How does a small protein grip a surface that mixes greasy side chains, exposed backbone and charges of both signs? This site on a bacterial riboflavin biosynthesis protein poses that problem across helices, strands and loops: a partner has to cover nonpolar surface while compensating the polar groups from which it strips water.

The target sequence: MKVYPAVADAGRALAGQALALGNFDGVHVGHQALFAEARRHGRAAAFTFNPHPGKVLQPELAPKLITLLPRKLELFEELGLDAAVVQPFSREYARTPPADFEAALFDALGVAHVVVGSDFTYGSARRGTAETLREAAARRGATVHVVPPVTVDGVVASSSRVREYILEGRVSAARRLLGRPFDLDGTVVTGAGRGRGIGFPTANVDTQNELRPAPGVYAIRVQLPGESKGTWHGGAANIGVKPTFGGTEVTIEAHLLDFTGDLYGKELRVQFLDRLRPEQRFGSVVELTGQIKRDVEAARAVIAREES

The starting minibinder, 75 residues with three helices: QYDFPDFEAIRILKPFIKWLAKKFLGLDDINVDNWSNLVPYIDLFSEKFSDEELEALWDEFMKKYEKEQEEKKKQ

Predicted complex (target, then binder):
């Protein structure tokens, strides 16, 4: 998939093609419906922003990203898009008149089809709407396709709803809106990682992902670099909170069921398949060992269902 | 009296099982790197010891573990 850092870099490469517009955070099933509509009209591309406009315009209210840019672009390619335009977003760019945005799409890029959601706005003060965009397209012989929201089990798929579900620990509910398990990428580090005293090294996942599931124990799958893309290792992840100076730190510990080998320093992708239980405290080793056995059994059941 | 969050409890359990294996089975290098390898030892020691005996062994182990963790904080 070709990635263009701005409209100018794409030039006429997208002429006559279809372009889906949006932030596409999470690439949920509603976003996928926009891409599917774009692909009905030939070669399709996405137009998105980086950083997310909310982080620039309202940083105190900015949402935690579901998907960082590299993961978002990877999902675009997996969904059959041929290109992406990743427009840098700044306060200066936010002052773009609606007419200049329209010219960028229809005159500079020369796209024949534009695909948006019903709530799409553009240009300074959000004065551009799906209707004004449709009028601008008509003047150039292009078409705007407005795609309605997608509902799953009576719930409208939105980035906000996905975030809510993940933050509540409802990863299986979020999966229904995403069309795939929620995932994050990270590197295995060890919290106690030096030496072989009584402490045992664990697979702590250091991640740049902004969104983390609620504290608890989750059934997971892990993908490692250098293995075939169909290879996953089942396990569980403990999402916890530990004290630090002046606050707390969210911890992610991966515990694989059957994998043997050294995970330290490896990059991995963790998929969250189901929440097995809330975070718990233990005052008894008998209680602890009983719970670990139940967690292993539950994780295996979830993994087995995933493979069937 | 010990009161651990999930992540600390699981981290401590593995070396506890290795310590039991060394102490009672004479095994110095059992593989507990994944849960498939860990659970059979949990089952073995849960059959070998009563609940009260396991708690007492845990207390003995934890005194050693706490001492080592305090020394690591000084480094």
């Amino acid at each position: 998939m070709k990635v263009y850092p701005a409209v100018a870099d794409a030039g006429r490469a997208l002429a006559g093609q279809a372009l889906a517009l949006g932030n596409f955070d999470g690439v949920h099933v509603g976003h996928q419906a926009l891409f599917a509509e774009a692909r009905r009209h030939g070669r399709a591309a996405a137009f998105t922003f980086n950083p997310h406009p909310g982080k620039v315009l309202q940083p105190e209210l900015a949402p935690k990203l579901i998907t960082l840019l590299p993961r978002k672009l990877e999902l675009f390619e997996e969904l059959g898009l041929d290109a992406a335009v990743v427009q840098p977003f700044s306060r200066e760019y936010a002052r773009t008149p609606p007419a200049d945005f329209e010219a960028a799409l229809f005159d500079a890029l020369g796209v024949a089809h534009v695909v948006v959601g019903s709530d799409f706005t553009y240009g300074s003060a959000r004065r551009g709407t799906a209707e004004t965009l449709r009028e601008a397209a008509a003047r150039r012989g292009a078409t705007v396709h407005v795609v309605p929201p997608v509902t799953v089990d009576g719930v409208v798929a939105s980035s906000s709803r996905v975030r809510e579900y993940i933050l509540e620990g409802r990863v299986s509910a979020a999966r229904r809106l995403l069309g795939r398990p929620f995932d994050l990428d990270g590197t295995v580090v060890t919290g106690a990682g030096r030496g072989r005293g009584i402490g045992f090294p664990t697979a702590n996942v250091d991640t740049q992902n902004e969104l983390r599931p609620a504290p608890g124990v989750y059934a997971i799958r892990v993908q490692l670099p250098g293995e075939s893309k169909g290879t996953w290792h089942g396990g569980a992840a403990n999402i916890g909170v530990k004290p630090t100076f002046g606050g707390t730190e969210v911890t992610i510990e991966a515990h694989l069921l059957d994998f043997t080998g050294d995970l330290y320093g490896k990059e991995l992708r963790v998929q969250f398949l189901d929440r097995l239980r809330p975070e718990q405290r233990f005052g008894s080793v008998v209680e602890l060992t009983g719970q670990i056995k139940r967690d292993v059994e539950a994780a295996r059941a979830v993994i087995a269902r995933e493979e069937s | 009296q010990y009161d651990f969050p999930d992540f600390e409890a699981i981290r401590i359990l593995k070396p506890f099982i290795k310590w039991l294996a060394k102490k009672f089975l004479g095994l110095d290098d059992i593989n507990v790197d994944n849960w498939s390898n860990l659970v059979p030892y949990i089952d073995l020691f849960s059959e070998k010891f009563s609940d009260e005996e396991l708690e007492a062994l845990w207390d003995e182990f934890m005194k050693k573990y706490e001492k080592e963790q305090e020394e690591k904080k000084k480094q």

Nothing here is measured in a laboratory; every structure and outcome is a computed prediction. Each mutant is compared with the parent sequence, the best design so far, which changes only when a mutant improves on it. All edits are in the binder, and residues numbered above 75 belong to the target.

Should the Ser36Gly mutant be expected to bind worse than the parent sequence? No, about the same, and the edit is not kept. In binder helix 2, Ser36 hydrogen-bonds to the target's Asp258, Arg300 and Leu257 backbone. Glycine retains only the backbone-to-backbone bond with Leu257, which suggests that the serine hydroxyl adds little overall.

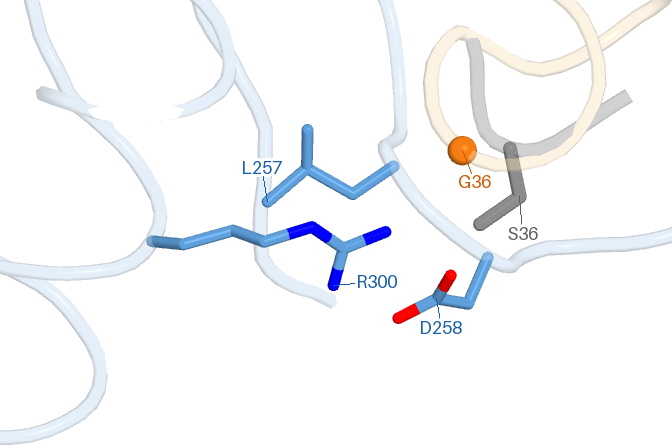
Ser36Gly beside target Leu257, Asp258 and Arg300, with the old side chain in gray, the new in orange and target residues in blue. In every panel, a dashed line is a polar contact in that particular model; the text counts only contacts that most of the models share.

Does Phe61Met improve predicted binding? No, it is neither better nor worse, so Phe61 stays. Both side chains reach from helix 3 to target Ile198, and flexible methionine seems an adequate substitute for the ring at this nonpolar contact.

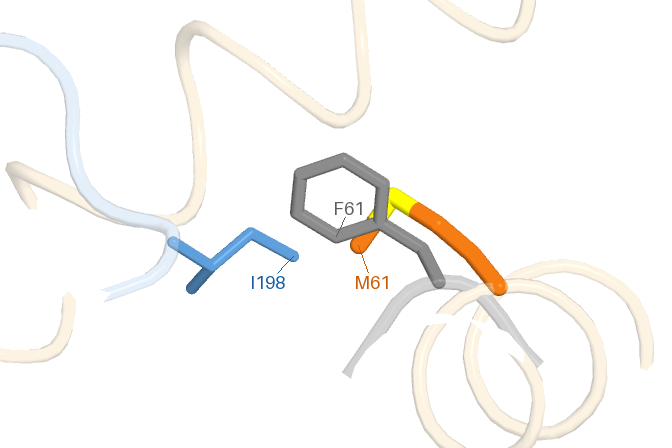
Phe61Met beside target Ile198.

How does Asp51Ile rate as an edit? Most likely harmful to predicted binding, and it is dropped. This helix 3 position rests against target Val286 before and after. Isoleucine looks a natural partner for valine, but gains no new contact. Binder Lys14 loses target Phe200, yet that also happens harmlessly with Ser36Gly, so the contacts leave the result unexplained.

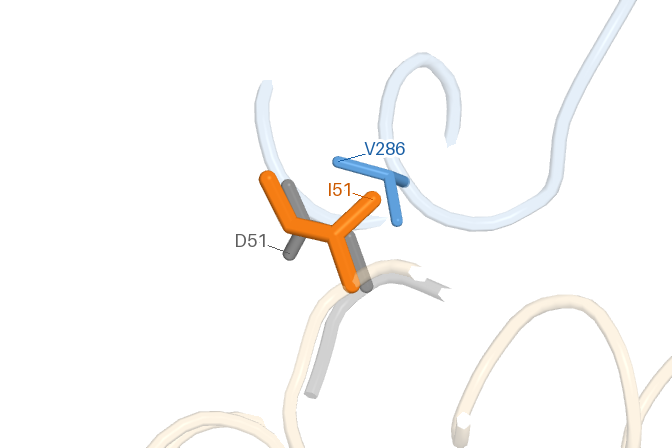
Asp51Ile beside target Val286.

Is it true that Trp35Leu would impair recognition of the target? No, recognition is predicted to improve, and this mutant becomes the parent sequence. Trp35, in helix 2, lies against target Ala236, His255, Leu257, Asp295 and Val296. Leucine gives up Ala236 and Asp295, adds packing against Leu256, and preserves the backbone hydrogen bonds to Leu256 and Leu257. The smaller hydrophobic side chain may fit more comfortably beside this strand.

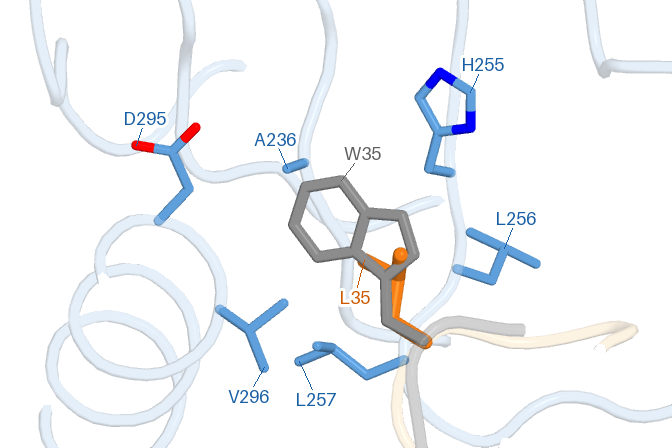
Trp35Leu among target Ala236, His255, Leu256, Leu257, Asp295 and Val296.

Does Phe7Ile push predicted affinity up or down? Neither way, it seems, and the parent sequence stands. Phe7, in helix 1, touches target Lys242, whereas isoleucine meets Asn238 and Glu253. Binder Arg11 also gains a salt bridge to Glu253. This looks like an even exchange of contacts with polar residues.

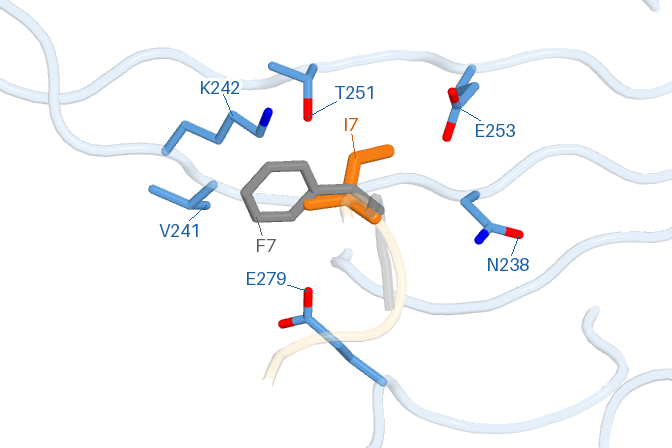
Phe7Ile near target Asn238, Lys242 and Glu253.

Should the Phe7Trp mutant bind worse than the parent sequence? No, it is predicted to bind better, and the edit is carried forward. In place of the contact with target Lys242, tryptophan settles among Val217, Ala236, Asn238, His255, Ile292, Asp295 and Val296, and hydrogen-bonds to Asp295. Indole offers a broad nonpolar face plus an NH donor that phenylalanine and isoleucine lack, which plausibly suits a greasy pocket containing an acid. Binder Trp35 occupies part of this pocket in the starting design, so Trp35Leu may make room, although Phe7Trp is never tested without it.

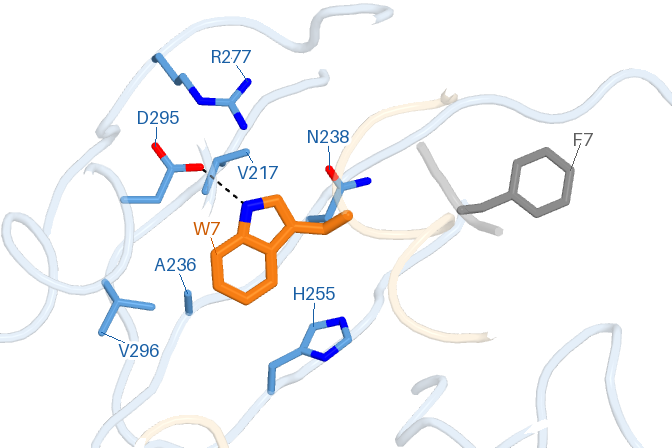
Phe7Trp among target Val217, Ala236, Asn238, His255, Asp295 and Val296, with the old binder laid onto the new pose.

Is Gln1Met an improvement? No, computed binding is essentially unchanged, and Gln1 remains. The glutamine at the binder's tip only grazes target Gly283, and methionine finds no lasting partner, so there is apparently little to gain or lose.

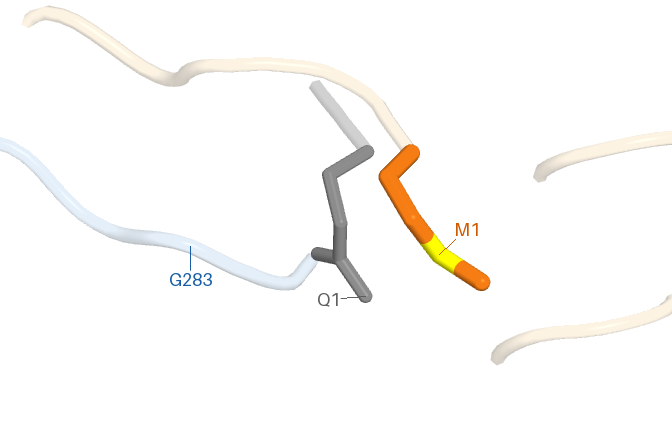
Gln1Met near target Gly283.

How should Glu68Pro be rated? Most likely neutral for predicted binding, and it is not adopted. In the parent sequence, Glu68 of helix 3 merely brushes target Ile198, and proline makes no consistent contact. Proline tends to disrupt helices, but may be tolerated this close to the chain's end.

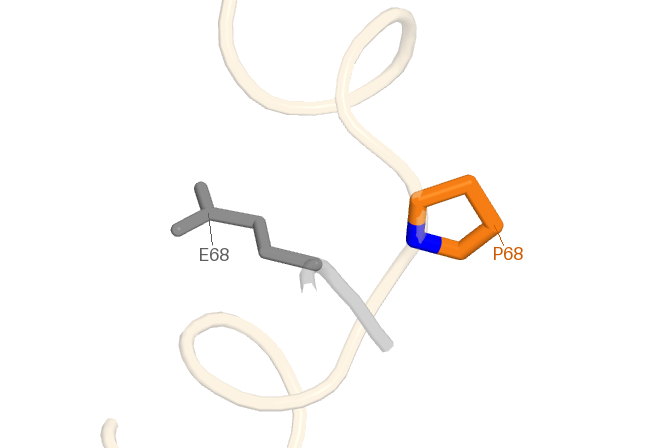
Glu68Pro, with the old binder laid onto the new pose and no target residue near enough to draw.

Would Ser36Glu impair recognition? Yes, modelled recognition suffers, so serine stays. Glutamate keeps the backbone-to-backbone bond with target Leu257 and forms a salt bridge with Arg300, but gives up the hydroxyl's hydrogen bonds and brings negative charge close to Asp258. Since glycine manages without the hydroxyl, repulsion or added bulk is the likelier cause.

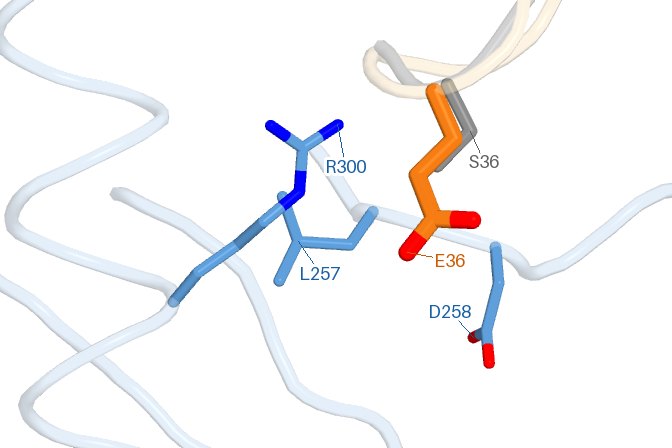
Ser36Glu beside target Leu257, Asp258 and Arg300.

Which way does Ser36Arg move the expected affinity? Down, and the edit is discarded. Arginine also holds the backbone bond to target Leu257, and replaces serine's side-chain bonds with packing and a salt bridge at Asp258. Long side chains of either charge thus fare worse despite finding a partner, while glycine is tolerated. The simplest inference is that this position favors a small residue.

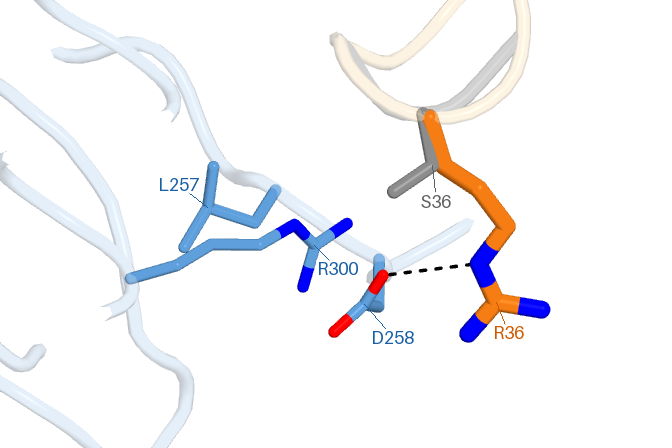
Ser36Arg beside target Leu257, Asp258 and Arg300.

Is the Asp3Glu mutant expected to bind worse than the parent sequence? No, about as well, and Asp3 is retained. In the binder's opening loop, aspartate both touches target Arg281 and forms a salt bridge with it. The longer glutamate keeps the touch without the bridge, suggesting that this ion pair contributes little.

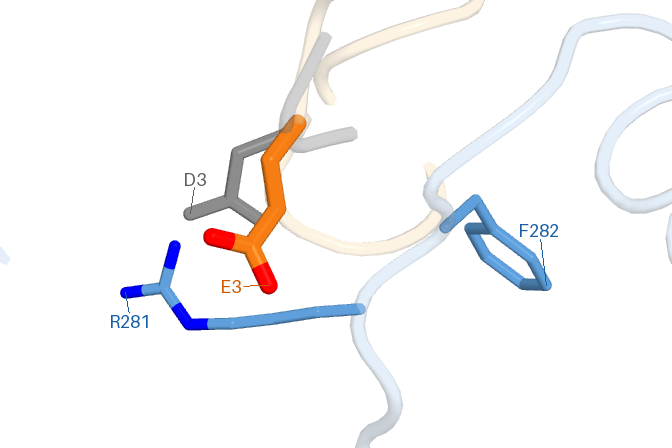
Asp3Glu beside target Arg281 and Phe282.

Does Leu35Lys represent an improvement in binding? No, it is a predicted regression, and leucine stays. Lysine forms a salt bridge with target Asp295, hydrogen-bonds to Asn238 and touches His255 and Ile292, but sits near the positive Arg277. Leucine's backbone bonds to Leu256 and Leu257 disappear, the pose shifts, and binder Phe4 loses its packing against target Phe282, Gly283 and Ser284. Accommodating a charge here probably costs more than the new polar contacts repay.

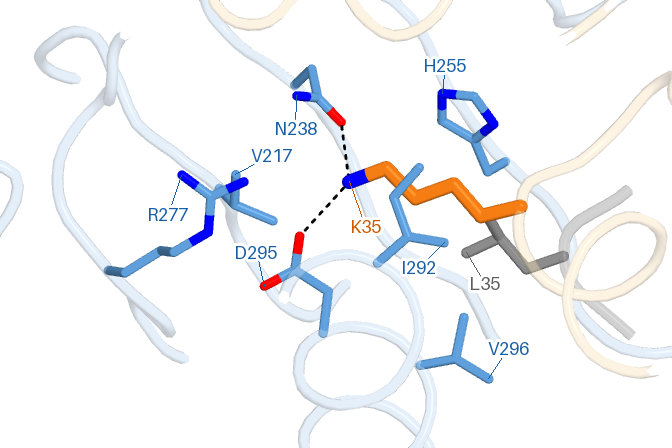
Leu35Lys among target Asn238, His255, Arg277, Ile292 and Asp295, with the old binder laid onto the new pose.

What rating does Ile42Lys earn? Very harmful, most likely: predicted binding is far worse, and the edit is rejected. Ile42, in helix 2, lies against Thr289 and Lys293 on a target helix, and lysine keeps only Thr289. Packing is also lost between binder Asp6, Trp7 and Leu35 and target Gln280, Val296 and Leu256, respectively. Replacing a branched hydrophobic residue with a flexible, charged one may loosen the wider interface.

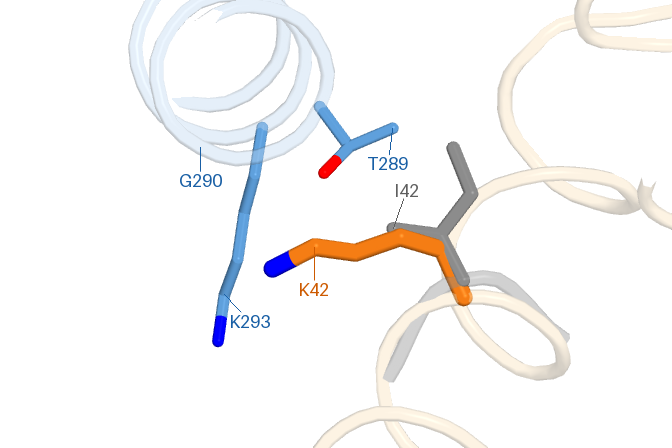
Ile42Lys beside target Thr289, Gly290 and Lys293.

Is it true that Pro5Lys would impair recognition? No, predicted recognition improves, and the edit joins the parent sequence. Pro5, in the opening loop, only skims target Gln280 and Arg281. Lysine hydrogen-bonds to the backbone of target Val241 and lies along Arg281 despite their like charges. Its reach, perhaps helped by a freer loop backbone, seems to outweigh the repulsion.

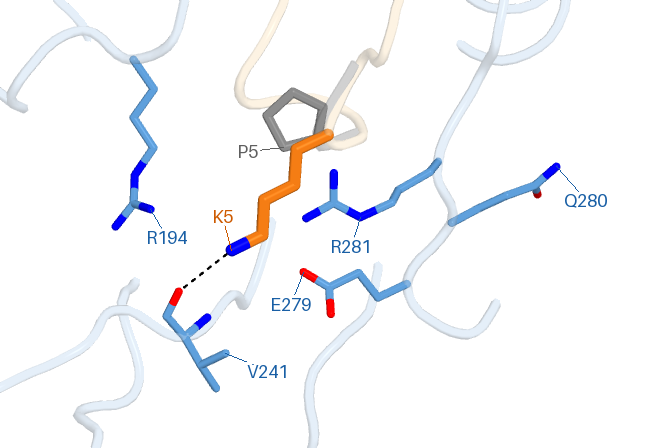
Pro5Lys near target Val241, Gln280 and Arg281.

Does Arg11Lys raise or lower computed affinity? Neither, it appears, so Arg11 stays. From helix 1, arginine rests on target Gly199, Phe200 and Thr202. Lysine loses that packing but preserves the backbone hydrogen bond to Phe200, while binder Lys18 picks up contact with the same residue. The backbone bond may matter more than the choice between these basic side chains.

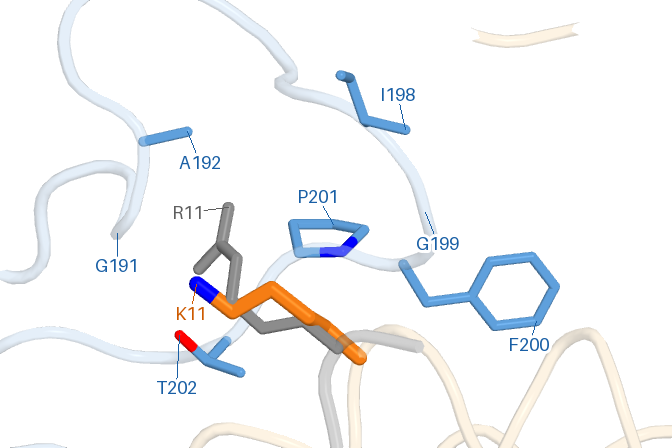
Arg11Lys beside target Gly199, Phe200 and Thr202.

Should the Leu13Phe mutant bind worse than the parent sequence? Yes, it is predicted to, and Leu13 is kept. Leucine, in helix 1, touches target Thr289, and phenylalanine reaches Val285, Leu288 and Ile292 as well. However, binder Ile10 loses its packing against target Ile292, as does binder Asp43 against target Lys293. The ring may win its contacts by crowding its neighbors.

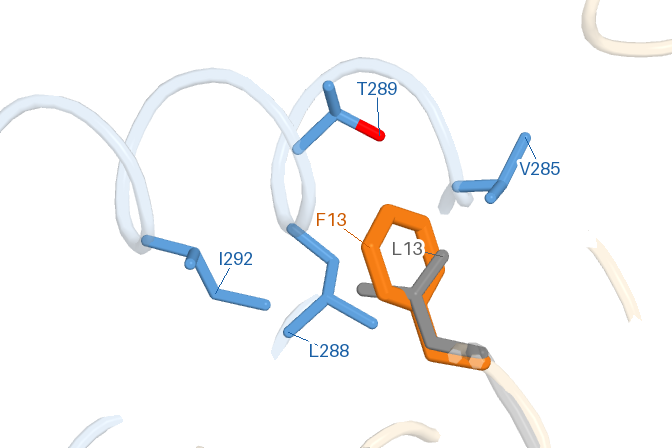
Leu13Phe among target Val285, Leu288, Thr289 and Ile292.

The best design overall combines Pro5Lys, Phe7Trp and Trp35Leu. It is predicted to bind far better than the starting design, and its interface is modelled with confidence.

Its sequence: QYDFKDWEAIRILKPFIKWLAKKFLGLDDINVDNLSNLVPYIDLFSEKFSDEELEALWDEFMKKYEKEQEEKKKQ

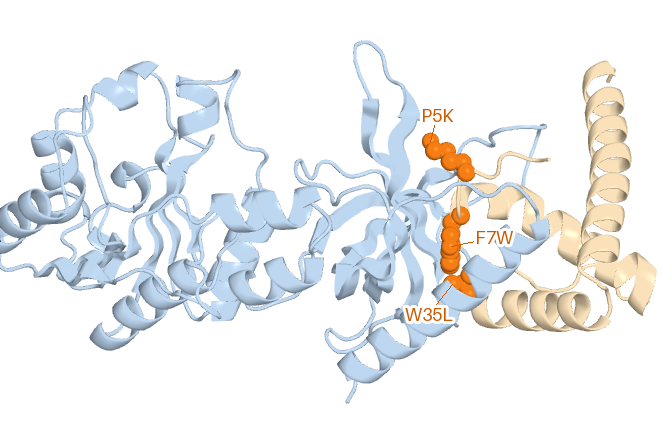
The whole final complex, with the target pale blue, the binder pale orange and the side chains from Pro5Lys, Phe7Trp and Trp35Leu as orange spheres.

What, then, does this target want from a binder? The predictions favor a fitted hydrophobic center: tryptophan at binder position 7 to fill the pocket and bond to target Asp295, leucine at 35 beside target His255 to Leu257, and isoleucine at 42 against target Thr289 and Lys293. Around it they favor lysine at 5, reaching the target backbone, and a small residue at 36. Backbone pairing through binder positions 2, 4, 6, 11, 35 and 36 frames the modelled interface, while positions 1, 3, 11, 61 and 68 tolerate the side chains tried.

The predictions disfavor lysine at 35 and especially at 42, long charged side chains at 36, phenylalanine in place of leucine at 13 and, for unclear reasons, isoleucine at 51. On this surface, they favor a side chain that fits its space over one that merely adds a salt bridge or touches more of the target.